# Changes to a nanobody against a bacterial orphan protein

The starting design is a 126-residue nanobody modelled against a bacterial orphan protein, with CDR2 resting on a target helix and CDR3 running along a neighbouring strand. Numbering is sequential along each chain.

Target: MKKLSKVQIKQQAAVMSAVEALEQKAFAELPDVEQCWFSMEHNAFPGSLLVRVQFNNQQAVDEANAQLTLWQKRLSALLLKKGILIKNMRNHLVFTQLGPDD

Starting design: EVQLLESGGGEVQPGGSLRLSCAASGFTISSRKMSWYRQAPGKQREWVSTIFTSGGTVYAESVKGRFTISRDNAKNTLYLQMSSLRAEDTAVYYCAASSPVRVGDGIVMYYAYRYWGQGTLVTVKP

Predicted structure:
């Protein structure tokens, strides 16, 4: 099992902070949010980062997708505050019913 | 050795109050996103409330204004203060803590509720 470098630990913490901020906004503004979670590969960062807003039902997912571009811009700004630049957010945020164990 | 232990459940009359506790060991409670969930007999597990590492809180609509999530970092303990209890609040209540998850040598991270307590039963009598 590879140990994380100090840079990688800071990157993970920065992503965690940005995702938690996104999650608070999602709870405030979108119906039926259960949580936000993410995956990343440290060897392919930031390109491998995928953030997920998880909903309790498919109708909520479908309704939220009408605002996907807005939420991509919000996530981009939150990441940038933490020093993480992603120019094209197209593959970095999804709305889903799937949890991290599905 | 992460462990979570809920307590404080019991029987209460409608309109009553209870405070649930979740004692954490093996990690510092303020370093993790923490949540309360509940499960009534014959129903799916339902999210109740979350406290973030920043201290920010969010609540399910069904409990908003009646329940308060909090933590005491000195005691390493998460709380759920429940008031104005109703029959539909009857459930086993679980606390949960987030953790990074690594998968194989690909170094894939997830932010999942990996650790769960055993639960504490809250019964609101009719």
């Amino acid at each position: 099992m590879k140990k994380l470098s100090k840079v990688q630990i800071k990157q993970q913490a920065a992503v965690m902070s940005a995702v938690e901020a996104l999650e608070q906004k999602a709870f405030a503004e979108l119906p039926d949010v259960e949580q936000c979670w993410f995956s990343m590969e440290h060897n392919a960062f930031p390109g491998s980062l995928l953030v997920r807003v998880q909903f309790n039902n498919q109708q909520a997912v479908d309704e939220a997708n009408a605002q996907l571009t807005l939420w991509q811009k919000r996530l981009s700004a939150l990441l940038l505050k933490k020093g993480i630049l992603i120019k094209n957010m197209r593959n970095h945020l999804v709305f889903t019913q799937l949890g991290p164990d599905d | 050795e992460v462990q979570l232990l809920e307590s404080g459940g019991g029987e209460v009359q409608p309109g009553g109050s209870l405070r649930l506790s979740c004692a954490a060991s093996g990690f510092t409670i303020s370093s993790r996103k923490m949540s309360w969930y509940r499960q009534a007999p014959g129903k799916q597990r339902e999210w109740v409330s979350t406290i973030f590492t920043s201290g920010g809180t969010v609540y399910a609509e069904s409990v908003k204004g009646r329940f308060t999530i909090s933590r005491d970092n000195a005691k390493n303990t998460l709380y759920l203060q429940m008031s104005s209890l109703r029959a539909e609040d009857t459930a086993v209540y679980y606390c949960a803590a987030s953790s990074p998850v690594r998968v194989g040598d690909g170094i894939v991270m997830y932010y999942a509720y990996r650790y769960w307590g055993q639960g504490t039963l809250v019964t609101v009598k009719p």

On the helix, binder K33 (CDR1) forms a salt bridge with target E23, while binder F52 lies across target E20, E23, Q24 and F27. Binder W47 and V58 also meet target F27. In CDR3, M109 pairs with the target strand's backbone, flanked by further contacts from V108, Y110 and Y111. All structures and binding outcomes here are computer predictions, not measurements.

## F to Y at position 52 and Y to F at position 110

For this variant, binding to the target probably improves. The new Y52 hydroxyl hydrogen-bonds to target E23, while F110 only grazes the strand. Framework Y37 and Q44 gain hydrogen bonds to the target backbone, and binder T53 releases target E20. Pairing a hydroxyl with a carboxylate plausibly helps, though the changes are not separated here. This becomes the working design.

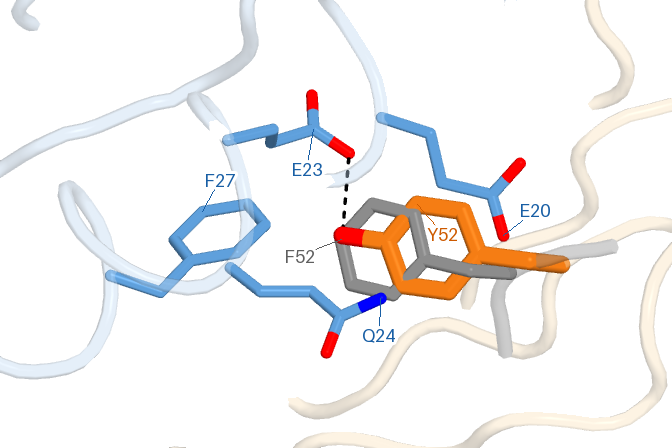
F to Y at position 52, with the old side chain gray, the new one orange, and target E20, E23, Q24 and F27 blue. Here and below, any dashes link polar atoms that lie close in one sampled model; a bond that most other predictions lack is treated as absent in the text.

## Y to L at position 52 and F to S at position 110

With these changes, affinity will probably fall sharply. The binder cannot be placed reliably, perhaps because it loses aromatic rings facing both the helix and the strand.

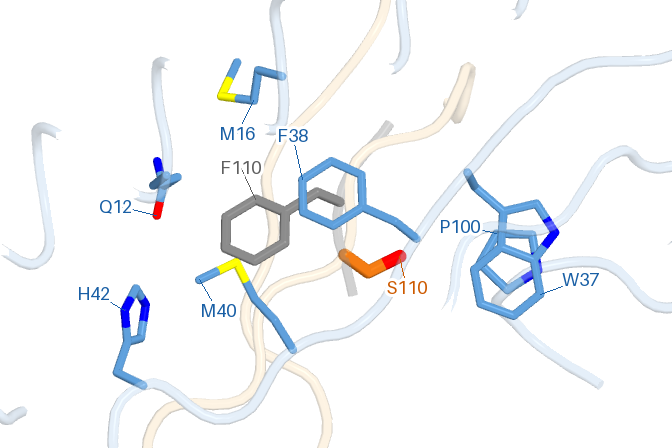
F to S at position 110, near target W37, F38 and M40.

## F to K at position 110 and R to K at position 114

This pair is predicted to destabilize binding. K110 lies against target W37 and hydrogen-bonds to the backbone of target P100, but K114 loses the salt bridge that arginine makes with target D101. The cost could come from that loss or from placing a charge beside an aromatic patch.

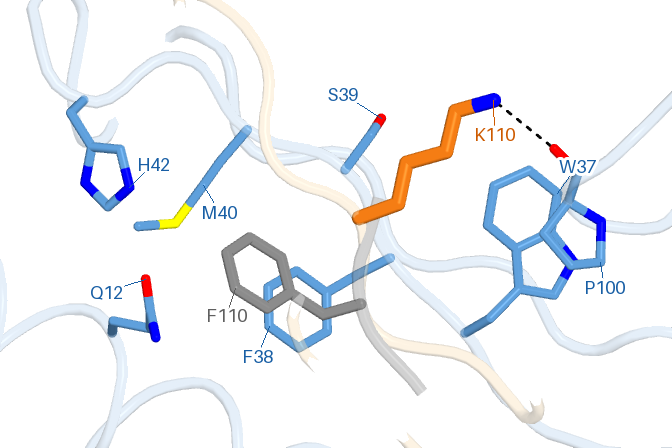
F to K at position 110, near target W37 and P100.

## Y to V at position 113

The V113 variant's predicted affinity increases, and the change is carried forward. Both tyrosine and valine contact target Q35 and hydrogen-bond to it through their backbone, so the contacts do not explain the gain. Valine's preference for extended conformations may steady this part of CDR3.

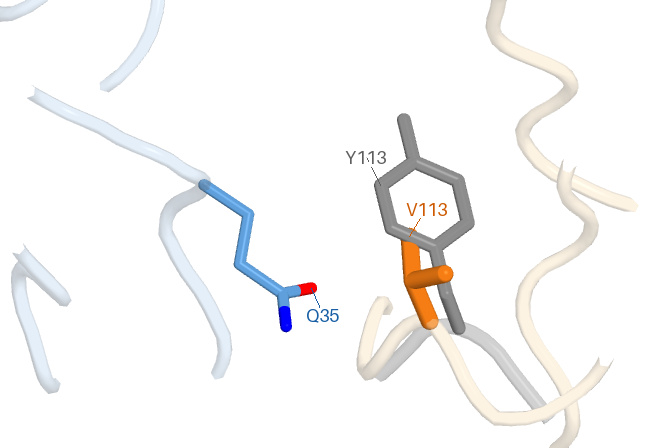
Y to V at position 113, beside target Q35.

## Y to H at position 52 and F to W at position 110

Modelled affinity after these changes turns out far lower, and no dependable binding pose emerges. Histidine may fall short of target E23, or tryptophan may crowd the strand. Keeping both positions aromatic is evidently not enough.

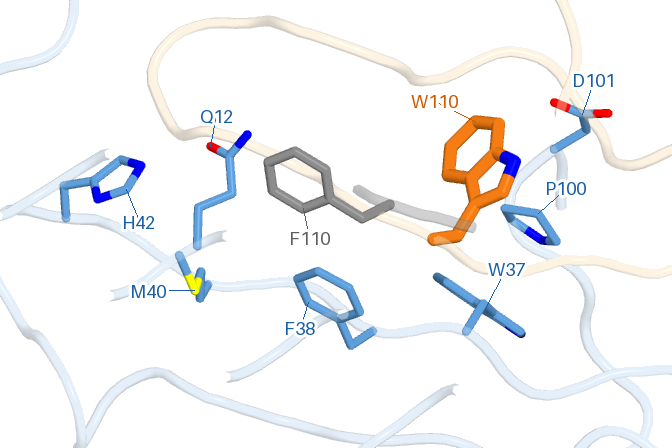
F to W at position 110, near target W37, F38 and M40.

## Y to N at position 52

For the N52 variant, binding probably deteriorates greatly. Tyrosine covers target E20, E23 and Q24, whereas asparagine holds no lasting contact, and framework R45 also loses its hydrogen bond to target N56. This single change suggests that a polar group needs the ring's reach and surface to be useful here.

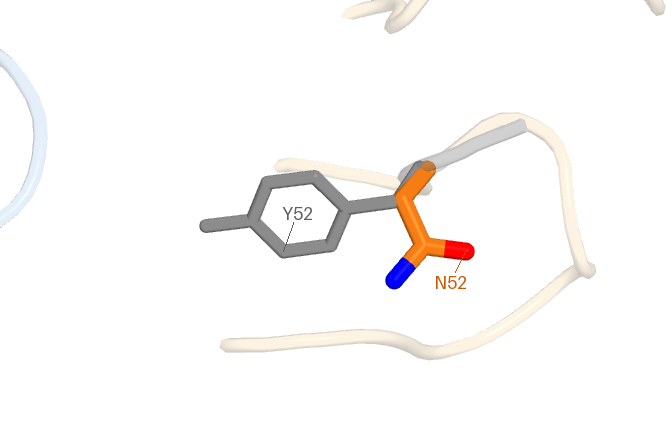
Y to N at position 52, with the old binder laid onto the new pose.

## Y to F at position 52 and S to T at position 54

With this pair, affinity will probably decrease. F52 keeps the helix contacts and regains target F27, but cannot hydrogen-bond to target E23. T54 loses serine's faint contact with target E20, although binder T53 bonds to that residue again. The result fits a useful Y52 hydroxyl, but T54 may share the blame.

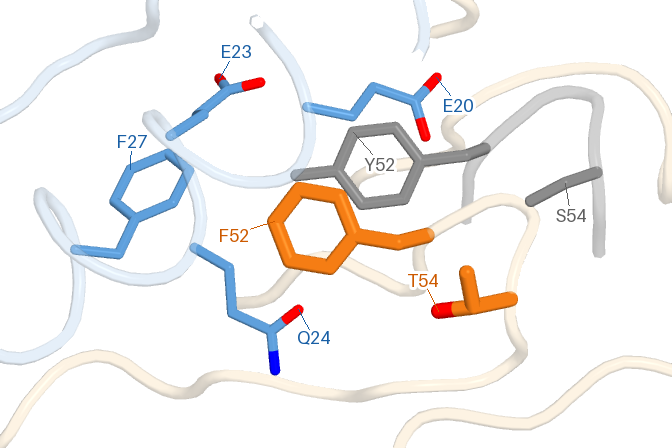
Y to F at position 52 and S to T at position 54, with target E20, E23, Q24 and F27.

## V to F at position 108 and Y to I at position 111

The computed verdict is neutral for binding, and the working design stays as it is. F108 only skims target S39 and M40, as valine does. I111 keeps target F38 but gives up target M16, suggesting that position 111 does not need a ring.

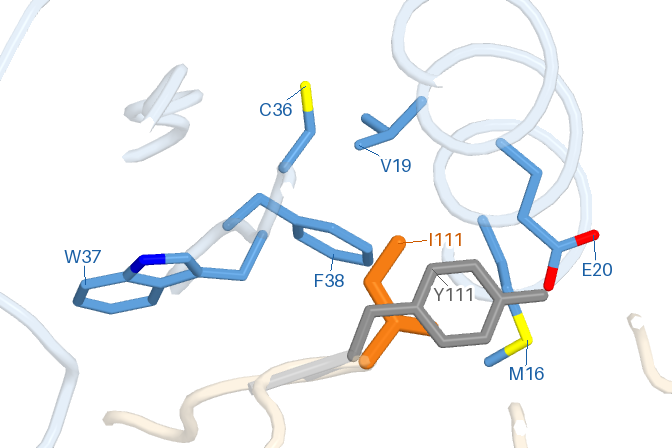
Y to I at position 111, near target M16 and F38.

## T to M at position 50 and F to L at position 110

This variant's predicted affinity drops steeply. M50 presses against target F27, L110 moves to target M16 and V19, and the pose shifts. Binder K33 and Y37 lose their hydrogen bonds to the backbone of target C36 and E34. The new hydrophobic contacts may draw the binder out of alignment with the strand.

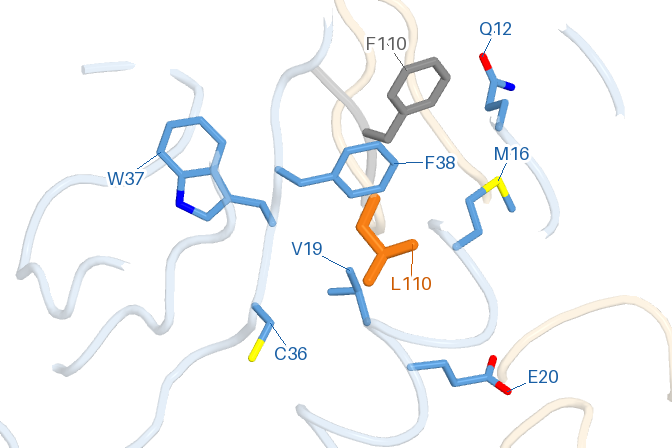
F to L at position 110, near target M16, V19 and F38.

## Y to N at position 52 and F to A at position 110

Expected affinity following these changes is much lower, and the complex has no trustworthy arrangement. N52 is already very damaging alone, so the effect of trimming F110 to a methyl group cannot be judged.

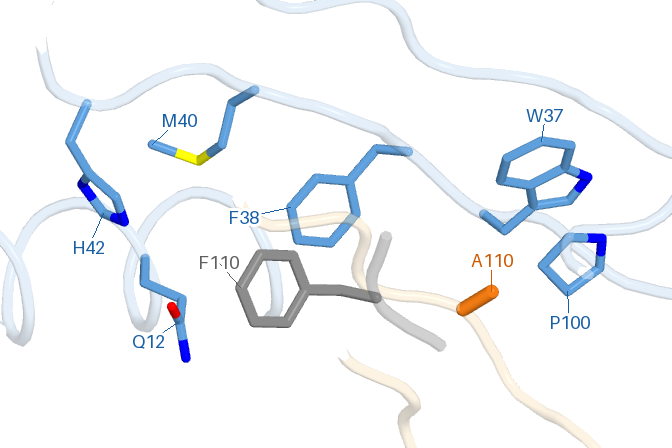
F to A at position 110, near target W37, F38 and M40.

## V to D at position 103 and Y to N at position 111

For this variant, binding probably improves. N111 retains the contacts with target M16 and F38 and hydrogen-bonds to the backbone of target C36, a bond that binder K33 gives up. Binder F110 gains target M16 and H42. A small amide may suit the exposed strand backbone while leaving its neighbour more room. Position 103 has no persistent contact before or after, though it could act indirectly. Both changes join the working design.

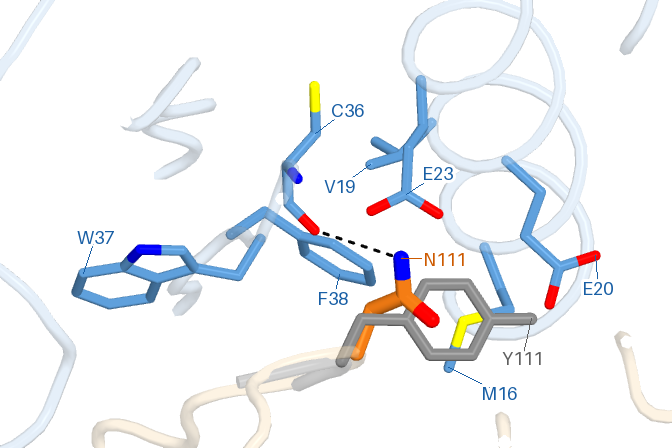
Y to N at position 111, near target M16, C36 and F38.

## R to G at position 114

With glycine here, affinity will probably stay put, and the change is not kept. Arginine's salt bridge with target D101 and its contact with target P100 disappear, along with some contacts at binder V108 and F110. The bridge appears dispensable, as solvent-exposed ion pairs often are.

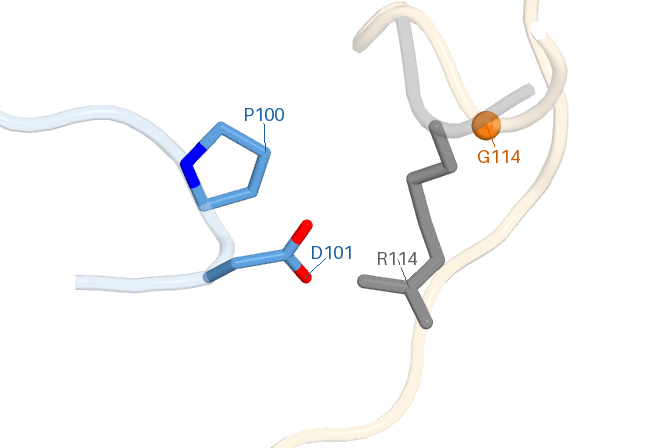
R to G at position 114, beside target P100 and D101.

## K to P at position 33 and V to P at position 58

These changes are predicted to be strongly destabilizing for binding. P33 cannot form the salt bridge with target E23, P58 loses target F27, and binder N111 no longer bonds to target C36. Prolines could also distort the binder's own backbone, so lost charge is only one possible cause.

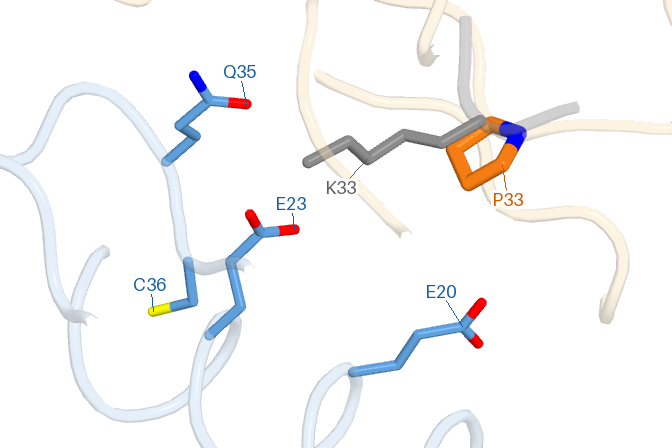
K to P at position 33, near target E20, E23 and C36.

## R to H at position 32 and R to H at position 114

This variant's modelled affinity increases, and both changes are kept. Neither histidine contacts the target consistently. Binder R102 takes over the salt bridge with target D101 from position 114, while F110 trades target M16 and H42 for S39. These rearrangements do not clearly explain the gain, and neither change can take sole credit.

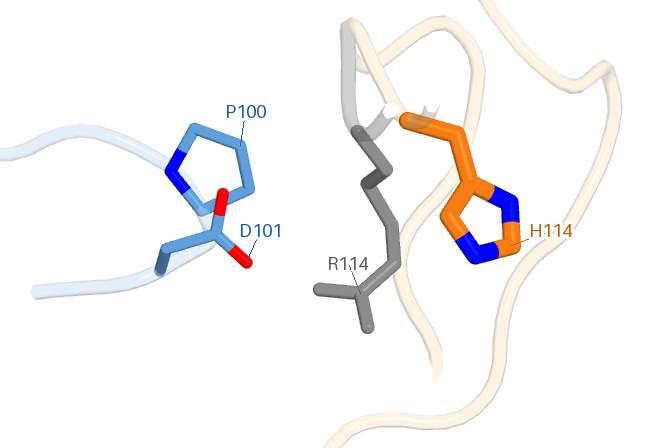
R to H at position 114, beside target P100 and D101.

## K to N at position 33 and Y to V at position 52

Predicted affinity turns out far lower, with no reliable placement of the binder. The changes remove both the salt bridge and the hydrogen bond to target E23, probably leaving the helix without its anchor.

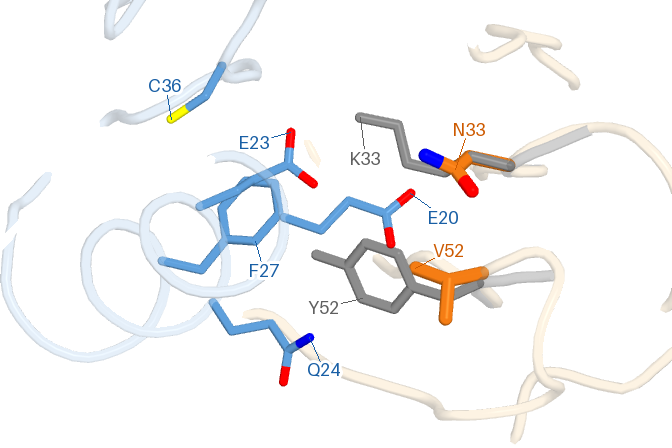
K to N at position 33 and Y to V at position 52, laid onto the earlier pose near target E20, E23 and Q24.

## K to E at position 33 and R to N at position 102

For this variant, binding probably deteriorates severely, and its pose is uncertain. E33 would set a negative charge against target E23, and neutral N102 cannot maintain a salt bridge with target D101.

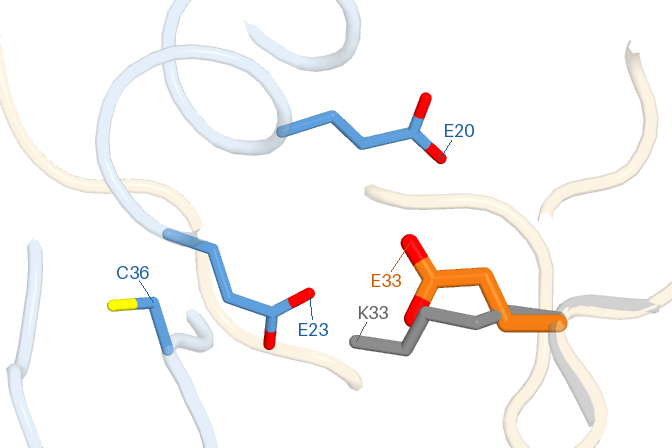
K to E at position 33, laid onto the earlier pose near target E20, E23 and C36.

## V to A at position 58 and F to Y at position 110

With these changes, affinity will probably hold level, and neither is adopted. Y110 keeps the backbone pairing with target F38 and adds a hydrogen bond to target H42. The smaller A58 loses most of valine's contact with target Q24 and F27, and binder R102 leaves target D101. Gains and losses may cancel.

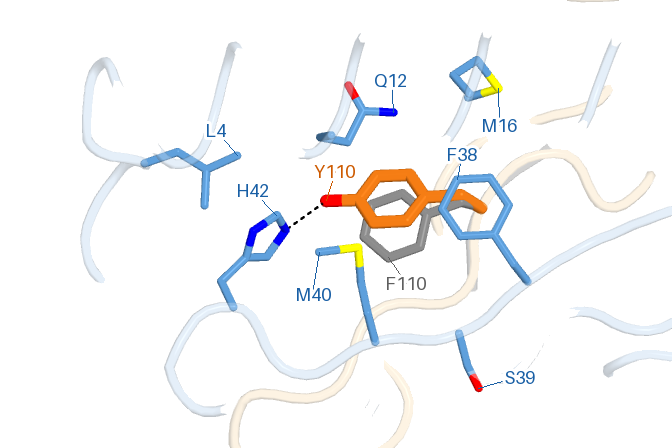
F to Y at position 110, near target F38, M40 and H42.

## T to Y at position 50 and N to W at position 111

This pair is computed to destabilize binding greatly. Y50 meets target F27 and bonds to the backbone of target E34, while W111 contacts target Q12, M16 and F38 but lacks the bond to C36. The pose shifts, breaking the hydrogen bonds of framework Y37 and Q44. The added bulk probably does not fit the earlier arrangement.

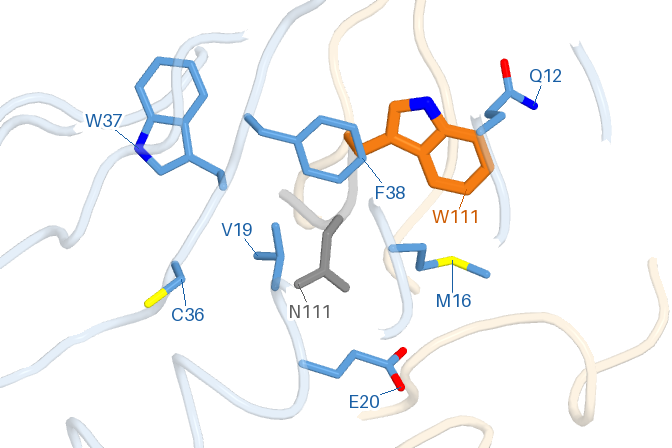
N to W at position 111, near target Q12, M16 and F38.

## Y to R at position 52 and P to I at position 100

This variant's expected affinity decreases sharply. Despite the acidic helix nearby, binder R52 merely brushes target Q24, and binder I100 makes only glancing contact with target Q12 and M16. Binder Q44 and R102 also lose polar contacts. Positive charge seems a poor substitute for tyrosine's flat ring and hydroxyl.

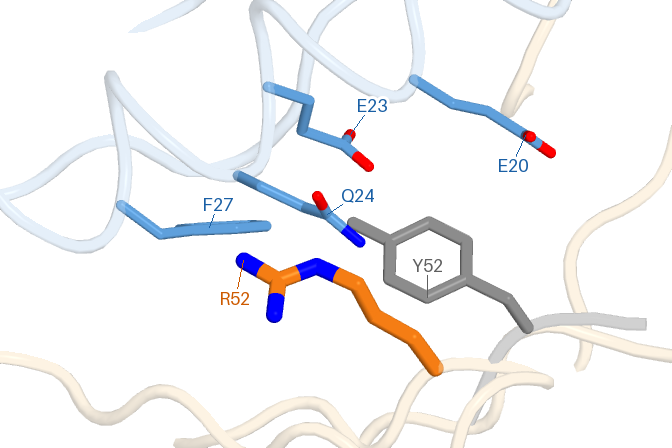
Y to R at position 52, near target E20, E23 and Q24.

## The final design and what the target favors

The best design carries F to Y at position 52, Y to F at 110, Y to V at 113, V to D at 103, Y to N at 111, and R to H at 32 and 114. Its predicted binding is far better than the starting design's, and its interface is modelled with confidence.

Final design: EVQLLESGGGEVQPGGSLRLSCAASGFTISSHKMSWYRQAPGKQREWVSTIYTSGGTVYAESVKGRFTISRDNAKNTLYLQMSSLRAEDTAVYYCAASSPVRDGDGIVMFNAVHYWGQGTLVTVKP

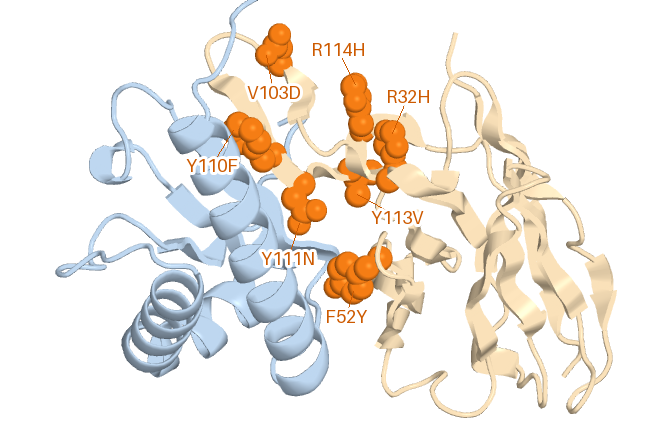
The final complex, with the target pale blue, the binder pale orange, and side chains that differ from the start as orange spheres.

On the helix, the predictions favor lysine at binder position 33 and tyrosine at 52, both engaging target E23. Every variant that replaces either fares worse, although K33 is never changed alone. Hydrophobic W47 and V58 cover target F27 alongside them.

Along the strand, they favor a CDR3 that hydrogen-bonds to the target backbone, with phenylalanine or tyrosine at 110, a compact residue such as asparagine at 111, and valine over tyrosine at 113. Framework Y37, Q44 and R45 complete the interface at target E34 and N56, while position 114 needs no salt bridge.

The predictions disfavor small, aliphatic or charged replacements for Y52, loss of the positive charge at 33, and combinations that put a bulky residue at 50. Added contacts appear to be worth little when they displace the binder from its hydrogen bonds with the target backbone.